A nanobody against a three-helix bundle domain from Micrococcales

The target was a protein from Micrococcales containing a three-helix bundle dimerization domain, and the sequence used may represent just one domain of it. The binder was a nanobody (VHH) of 120 residues.

Target sequence: MSKLDERQALEEVCQRLGTRFPHLPAAQVRATVEQVHARFDGPVRDYVPLLVEREARAQLTAMGRRGEEAQEEVVAG

Starting nanobody: EVQLVESGGGLVQAGGSLRLSCAASGFTISDAYVTWYRQAPGKEREWVAAIVDGGLIYYADSVKGRFTISRDNSKNTVYLQMNSLKPEDTAVYYCNVYPSRYFPGPEGYWGQGTQVTVSS

This is the structural model for those sequences.
Amino acid sequence: MSKLDERQALEEVCQRLGTRFPHLPAAQVRATVEQVHARFDGPVRDYVPLLVEREARAQLTAMGRRGEEAQEEVVAG
Amino acid sequence: EVQLVESGGGLVQAGGSLRLSCAASGFTISDAYVTWYRQAPGKEREWVAAIVDGGLIYYADSVKGRFTISRDNSKNTVYLQMNSLKPEDTAVYYCNVYPSRYFPGPEGYWGQGTQVTVSS
Repeated sequence: MSKLDERQALEEVCQRLGTRFPHLPAAQVRATVEQVHARFDGPVRDYVPLLVEREARAQLTAMGRRGEEAQEEVVAG
Repeated sequence: EVQLVESGGGLVQAGGSLRLSCAASGFTISDAYVTWYRQAPGKEREWVAAIVDGGLIYYADSVKGRFTISRDNSKNTVYLQMNSLKPEDTAVYYCNVYPSRYFPGPEGYWGQGTQVTVSS
């Protein structure tokens, strides 16, 4: 996986997590994804976006318990 | 082993400024995801701003343009410069860190909090 492809996959992770946690600020979701991504330094890059998403989802769940609950029809960022 | 000490809170008039500090010991702050949260009485904890270990910085919309997060690695400290303060910024401010490789747990480490009160 190229670095450009990896960046594109991480952007998709941010979009999916933003949808999953619609009451959390979009900036918080992006910050968490970037922090988790910074932890991955192994040679097998094809799994990095999947592992980043799993870990970022777990951290966002812990940071904002309301993030797992349905919200009103207010558009989340 | 891990400690965070917040300081710099106080009483300030609307439009004023404060600088909060989050001093870390037991780990290197540049290796950590450092986040400021705040909690007003009777409200849920609100994410405010974060600095990631690569130096990228993120803000909640409600504070963007008024608050600045920064890091001084030589002092192992993260700051939150709060300008143009409003009464709705009144809260206890907490810093939180995930020392990522060693503490993947759900809560990370929290400081004791520092009270910020903005009078109108």

The site lay on the target's helical stretches from A27 to R39 and from E55 to M63, together with the loop residues P25, F40 and R66. It mixed small alanines and larger nonpolar side chains with glutamines and charged residues. Positions are numbered sequentially along each chain, without an antibody numbering scheme. All structures and effects on binding described here were computed, and none was tested by experiment.

Each variant was built on the running best and compared with it. At first this was the starting nanobody, which had no reliable modeled position on the target.

With Y58R in CDR2 and S100A in CDR3, predicted affinity diminished. The variant exchanged an aromatic ring for a charged chain and removed a hydroxyl group. Neither it nor its parent docked convincingly, so no contact could explain the decline.

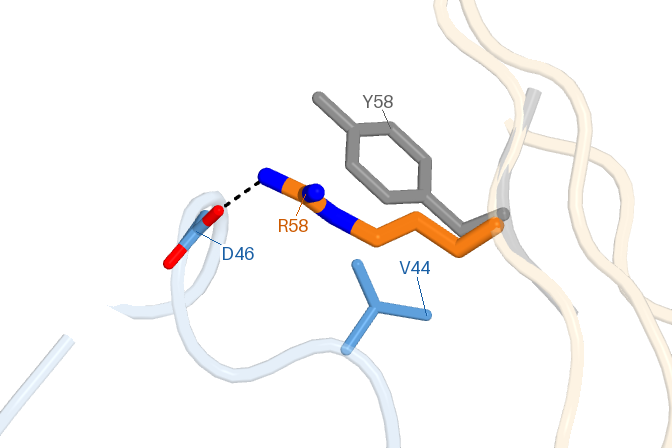
Y58R near target V44 and D46, with the old binder laid onto the new pose; in close-ups the old side chain is gray, the new one orange and target residues blue. These views use one predicted model apiece and draw its polar contacts as dashes; only those that persist from model to model count as bonds in the text.

With R101L and P104R, predicted binding held steady. Together the substitutions moved a positive charge along CDR3 and removed a proline. The placement of the nanobody remained uncertain, and the starting sequence was kept.

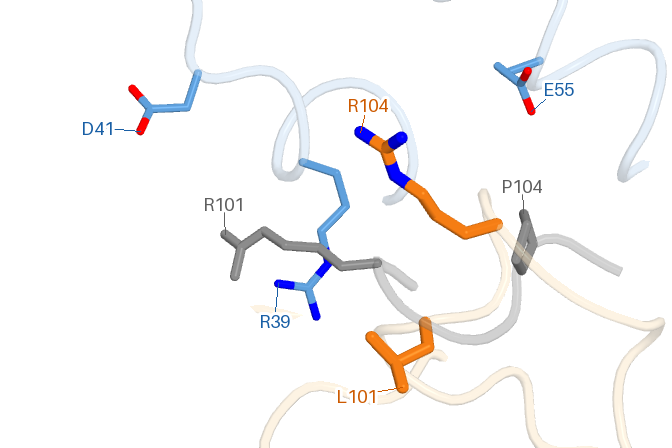
R101L and P104R with target R39, D41 and E55.

After Y33M in CDR1, the predicted affinity for the target was higher. A credible complex now emerged, in which the binder's M33 rested against target A31 and Q35. Methionine is slimmer and more flexible than tyrosine, and it probably fitted more easily over the low surface that an alanine leaves on a helix. This variant became the running best.

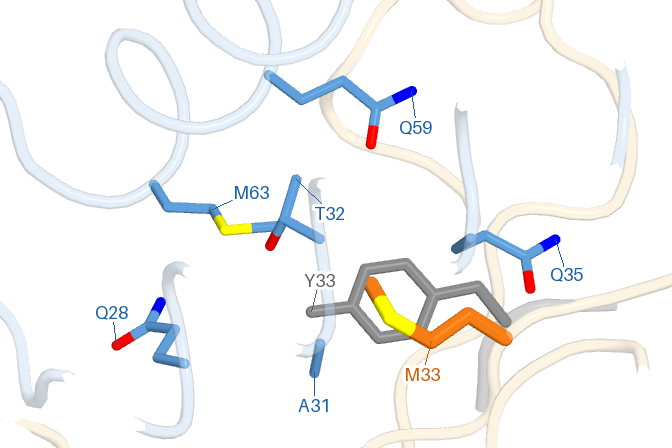
Y33M with target Q28, A31, T32, Q35, Q59 and M63.

Y58G and P99R greatly weakened predicted binding. The binder's Y58 had lain against target R30 and A31, while its P99 had grazed target R39, and the variant had no dependable pose. Glycine removed the ring's packing surface, and the new arginine may have been repelled by R39. Either could have been responsible, and neither was kept.

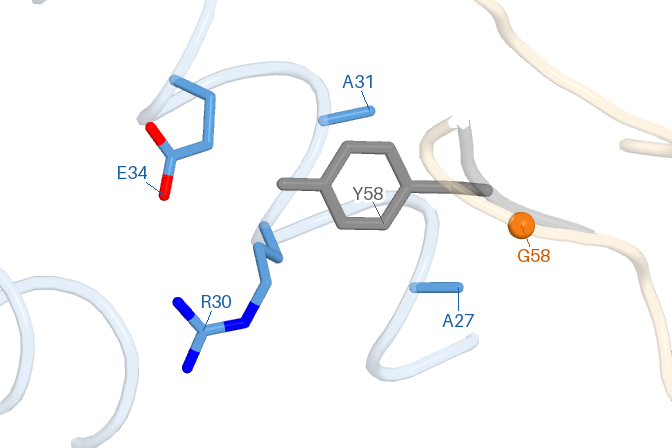
Y58G with target A27, R30, A31 and E34.

With P106G and G108N in CDR3, predicted affinity improved. The binder's P106 had packed against target Q59 and A62, whereas glycine only brushed R39 and Q59. Binder position 108, previously without a lasting contact, now formed a hydrogen bond to target Q59 and packed against M63. Asparagine's amide is a natural partner for glutamine, and the glycine may have let the loop adjust, but their contributions were not separated. Both were carried forward.

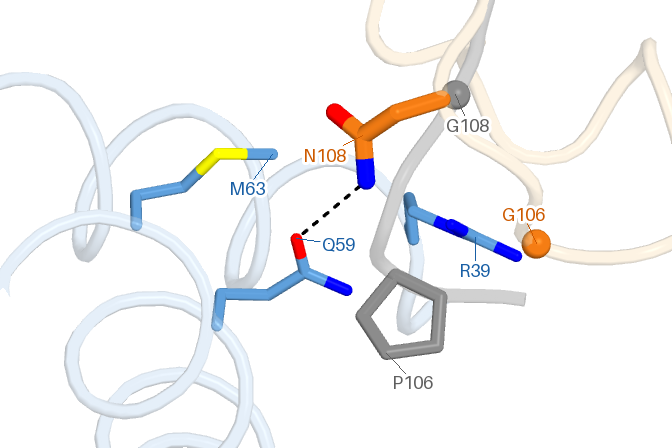
P106G and G108N with target R39, Q59 and M63, the old binder laid onto the new pose.

With D31K in CDR1, modeled binding improved over the running best. The aspartate had made only glancing contact with target Q35, while the lysine formed a backbone hydrogen bond to it. The binder's D53 also settled against target A38, although its N108 left target M63. Since the new bond involved backbone, the benefit may have come from better seating of the loop more than from the positive charge. K31 joined the running best.

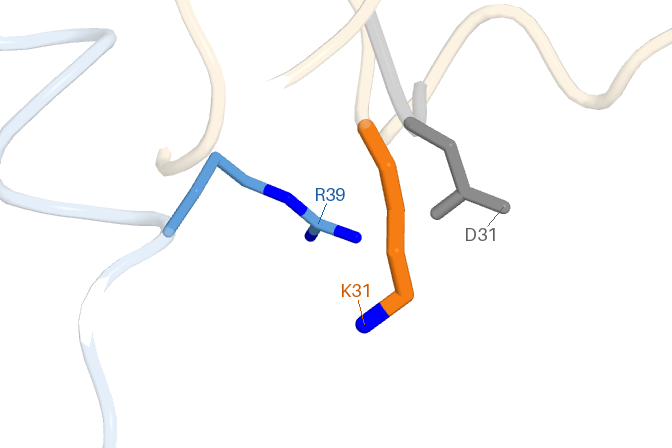
D31K with target R39, the old binder laid onto the new pose.

After D53V in CDR2, the predicted affinity was much lower. The aspartate had made a backbone hydrogen bond to target Q35 and packed on A38, but valine scarcely reached Q35. The nanobody shifted, and its K31 lost the bond to Q35 as well. A wholly nonpolar side chain seemed poorly suited to this polar spot, and the damage extended to the neighboring loop. D53 stayed.

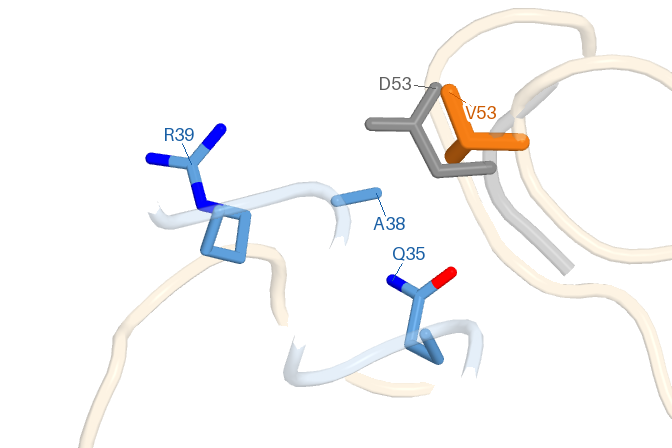
D53V with target Q35, A38 and R39.

V52F and D53S sharply weakened predicted binding. The binder's V52 had fitted against target A31 and Q35, next to the contacts made by D53, and the variant could no longer be placed with confidence. Phenylalanine may have been too bulky so close to the helix, though the shortening of residue 53 could also have mattered. The pair was discarded.

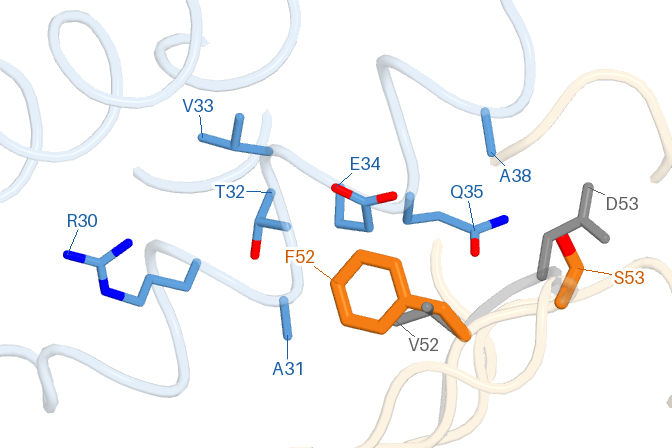
V52F and D53S with target R30 through Q35 and A38, the variant laid onto the earlier design's pose.

With E107K in CDR3, predicted affinity was retained. Neither glutamate nor lysine held a steady contact with the target, which probably explained why reversing the charge mattered so little. The binder's Y98 gained packing against target A62 without evident benefit, and the running best was unchanged.

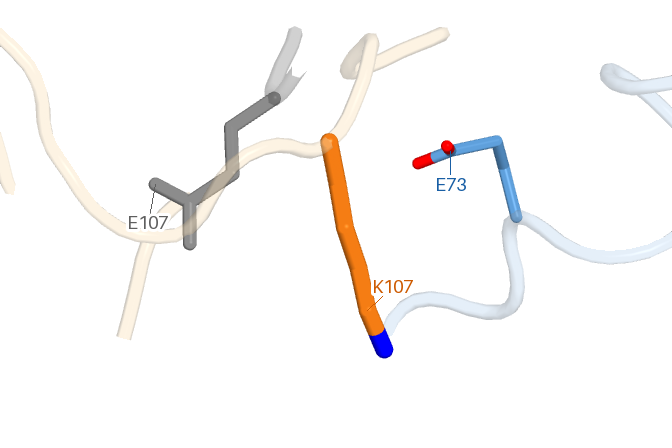
E107K with target E73.

With K31N and D53T, computed binding held steady. The binder's N31 lost the backbone hydrogen bond to target Q35 and only skimmed Q35 and R39, while its M33 drew away from target T32. T53, however, kept its backbone bond to Q35 and added further hydrogen bonding to that residue, perhaps offsetting the losses. Threonine is shaped much like valine but carries a hydroxyl, so the contrast with D53V suggested that polarity mattered here more than negative charge. The variant was not adopted.

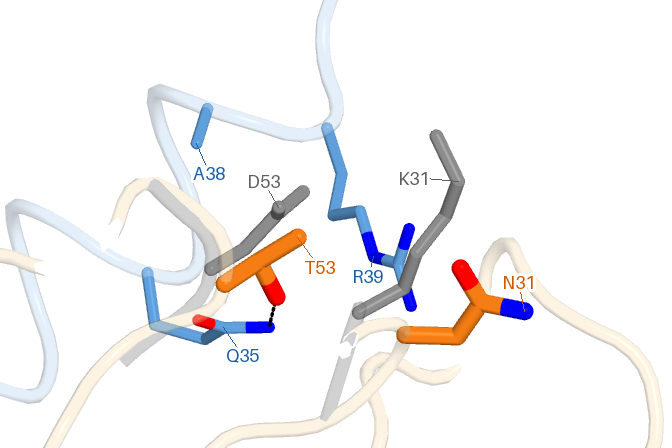
D53T and K31N with target Q35, A38 and R39.

After M33T, the expected affinity was lower. Methionine had spanned target A31, T32 and Q35, whereas the shorter threonine reached only Q35. The pose moved, and the binder's K31 and D53 lost their backbone hydrogen bonds to Q35. New packing of binder V52 on target E34 and a hydrogen bond from binder Y98 to target Q59 did not compensate. The reach of methionine apparently helped hold the surrounding loops in place, and it was kept.

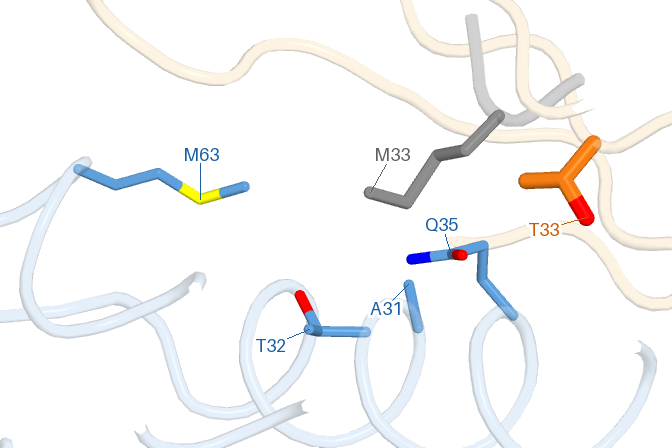
M33T with target A31, T32, Q35 and M63.

V52N and Y98Q weakened predicted binding. Asparagine gave up the valine's packing on target A31 and barely met Q35. In CDR3, glutamine replaced the ring's packing on target Q59 with a hydrogen bond and stayed against M63. As the nanobody shifted, its Y58 gained a hydrogen bond to target E34 and its Y102 packed on Q59, but its M33 left T32, and its K31 and D53 lost their backbone bonds to Q35. The new polar contacts seemed a poor exchange for the original fit, and both substitutions were dropped.

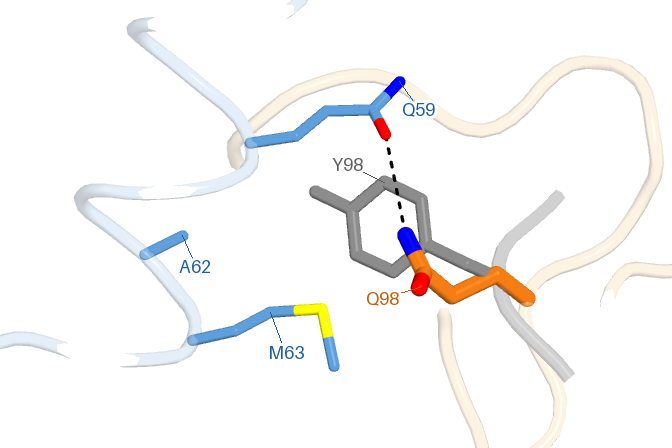
Y98Q with target Q59, A62 and M63.

With V52L and R101G, predicted affinity diminished greatly. Leucine kept the valine's contacts with target A31 and Q35 and extended to E34, while glycine lost most of the arginine's packing against target R39. The pose again moved. Although the binder's D53 gained a hydrogen bond to Q35, it left target A38, M33 left target T32, and K31 lost its backbone bond to Q35. The larger leucine may have displaced the loops, or the glycine may have loosened CDR3. Neither was carried forward.

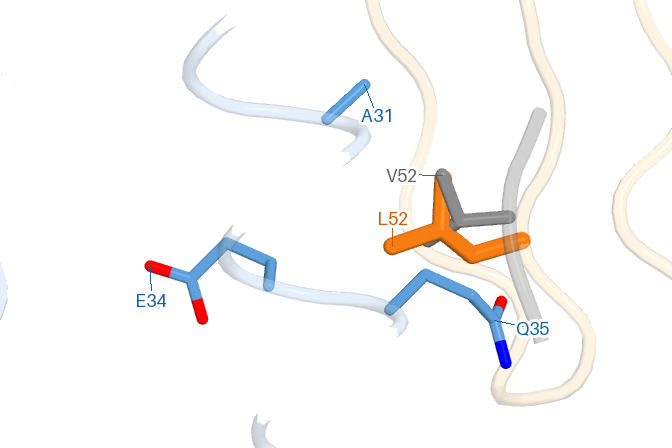
V52L with target A31, E34 and Q35.

With V34T in CDR1 and P99L in CDR3, modeled binding improved. Binder position 34 had no steady target contact before or after, and leucine lost the proline's faint contact with target Q59. The gains appeared elsewhere as the pose adjusted: the binder's S100 formed a hydrogen bond to target R39, and its G105 made a backbone hydrogen bond to target E55. The effect was probably indirect. Removing a proline can free a loop to take a new shape, but V34T could equally have contributed. The pair entered the running best.

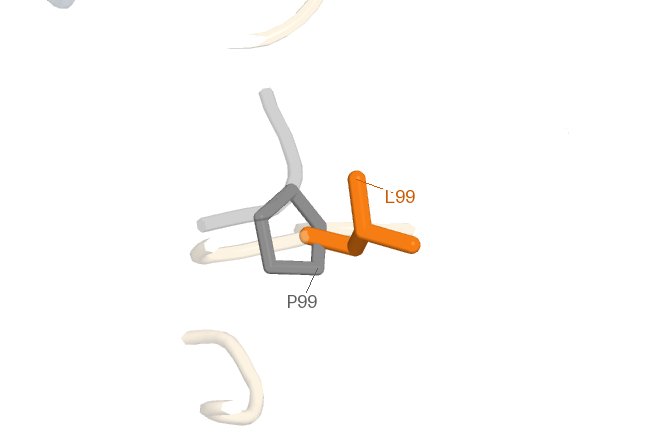
P99L, with no target residue close enough to be drawn.

After L56Y in CDR2, the predicted affinity was about the same. Leucine and tyrosine both packed against target E34, and the ring and hydroxyl found no additional partner. The position seemed to tolerate either large side chain, and leucine remained.

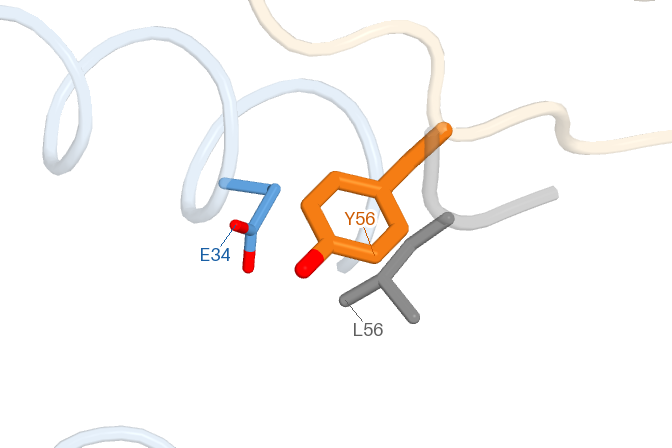
L56Y with target E34.

Y98F and E107K had no appreciable effect on predicted binding. Phenylalanine packed against target Q59 as tyrosine had, suggesting that the hydroxyl was dispensable. The lysine just reached target E73, and the binder's S100 lost its hydrogen bond to target R39 at no clear net cost. The running best stood.

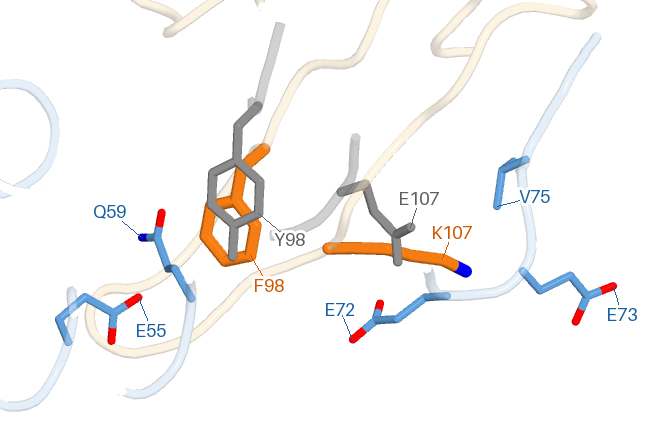
Y98F and E107K with target E55, Q59, E72, E73 and V75.

With M33Y and Y98F, predicted affinity diminished. The binder's F98 still packed on target Q59. The restored tyrosine covered target A31, T32 and Q35, as methionine had, and even formed a hydrogen bond to T32, while binder F103 gained packing on target V36. However, the binder's K31 and D53 lost their backbone bonds to Q35, and its framework Y37 lost a hydrogen bond to target Q28. Given the earlier effect of Y33M alone, the rigid ring at position 33 was the likelier cause, although this variant did not isolate it. Neither substitution was kept.

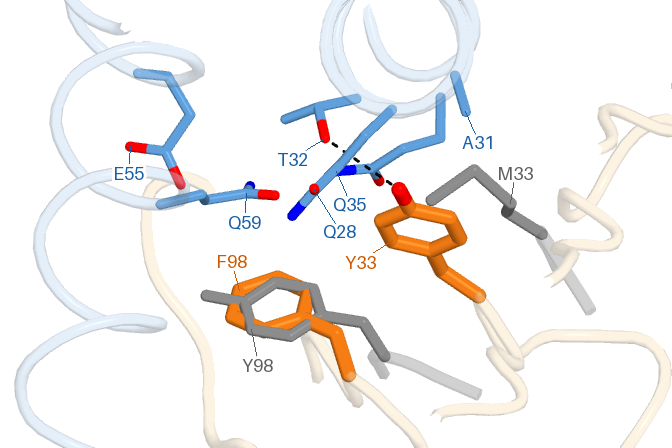
M33Y and Y98F with target Q28, A31, T32, Q35, E55 and Q59.

With E107K alone on the current running best, computed binding held steady. The glutamate had no lasting contact, and the lysine merely brushed target E69. Such a fleeting approach to the acidic end of the target apparently offered little, and E107 was retained.

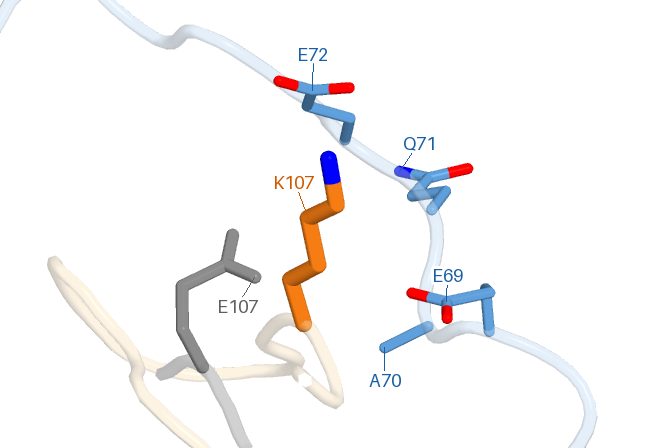
E107K with target E69, A70, Q71 and E72.

The best design overall was the variant that added V34T and P99L to Y33M, P106G, G108N and D31K. It had a confidently modeled interface and was predicted to bind far better than the starting nanobody.

Final nanobody: EVQLVESGGGLVQAGGSLRLSCAASGFTISKAMTTWYRQAPGKEREWVAAIVDGGLIYYADSVKGRFTISRDNSKNTVYLQMNSLKPEDTAVYYCNVYLSRYFPGGENYWGQGTQVTVSS

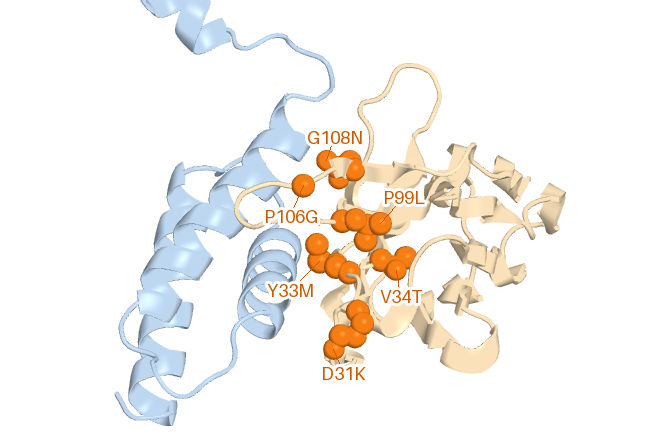
The whole final complex, with the target pale blue, the binder pale orange and side chains that differ from the start as orange spheres.

The predictions favored a close fit around target A31, T32 and Q35. At binder position 33 this called for a long, flexible, nonpolar side chain, with methionine preferred to threonine or tyrosine. Beside it they favored the compact V52, whose replacements all fared worse, though always in company with another substitution. Position 53 suited a polar residue, aspartate or possibly threonine, and backbone hydrogen bonds from K31 and D53 to target Q35 marked the preferred seating.

Around this center, the favored design placed the ring of Y58 on target R30 and A31, a large side chain at 56 on target E34, and an aromatic residue at 98 on target Q59. In CDR3, F103 packed against target R39, F40 and E55, with S100 bonded to R39 and G105 to E55. The framework also took part, though it was never varied: W47 lay on target P25, A27 and Q28, Y37 bonded to Q28, and Y37 and W110 packed on M63. The predictions offered no reward for reversing the charge at binder position 107, and they argued against valine at 53 and against extra contacts gained at the cost of the fit around target Q35.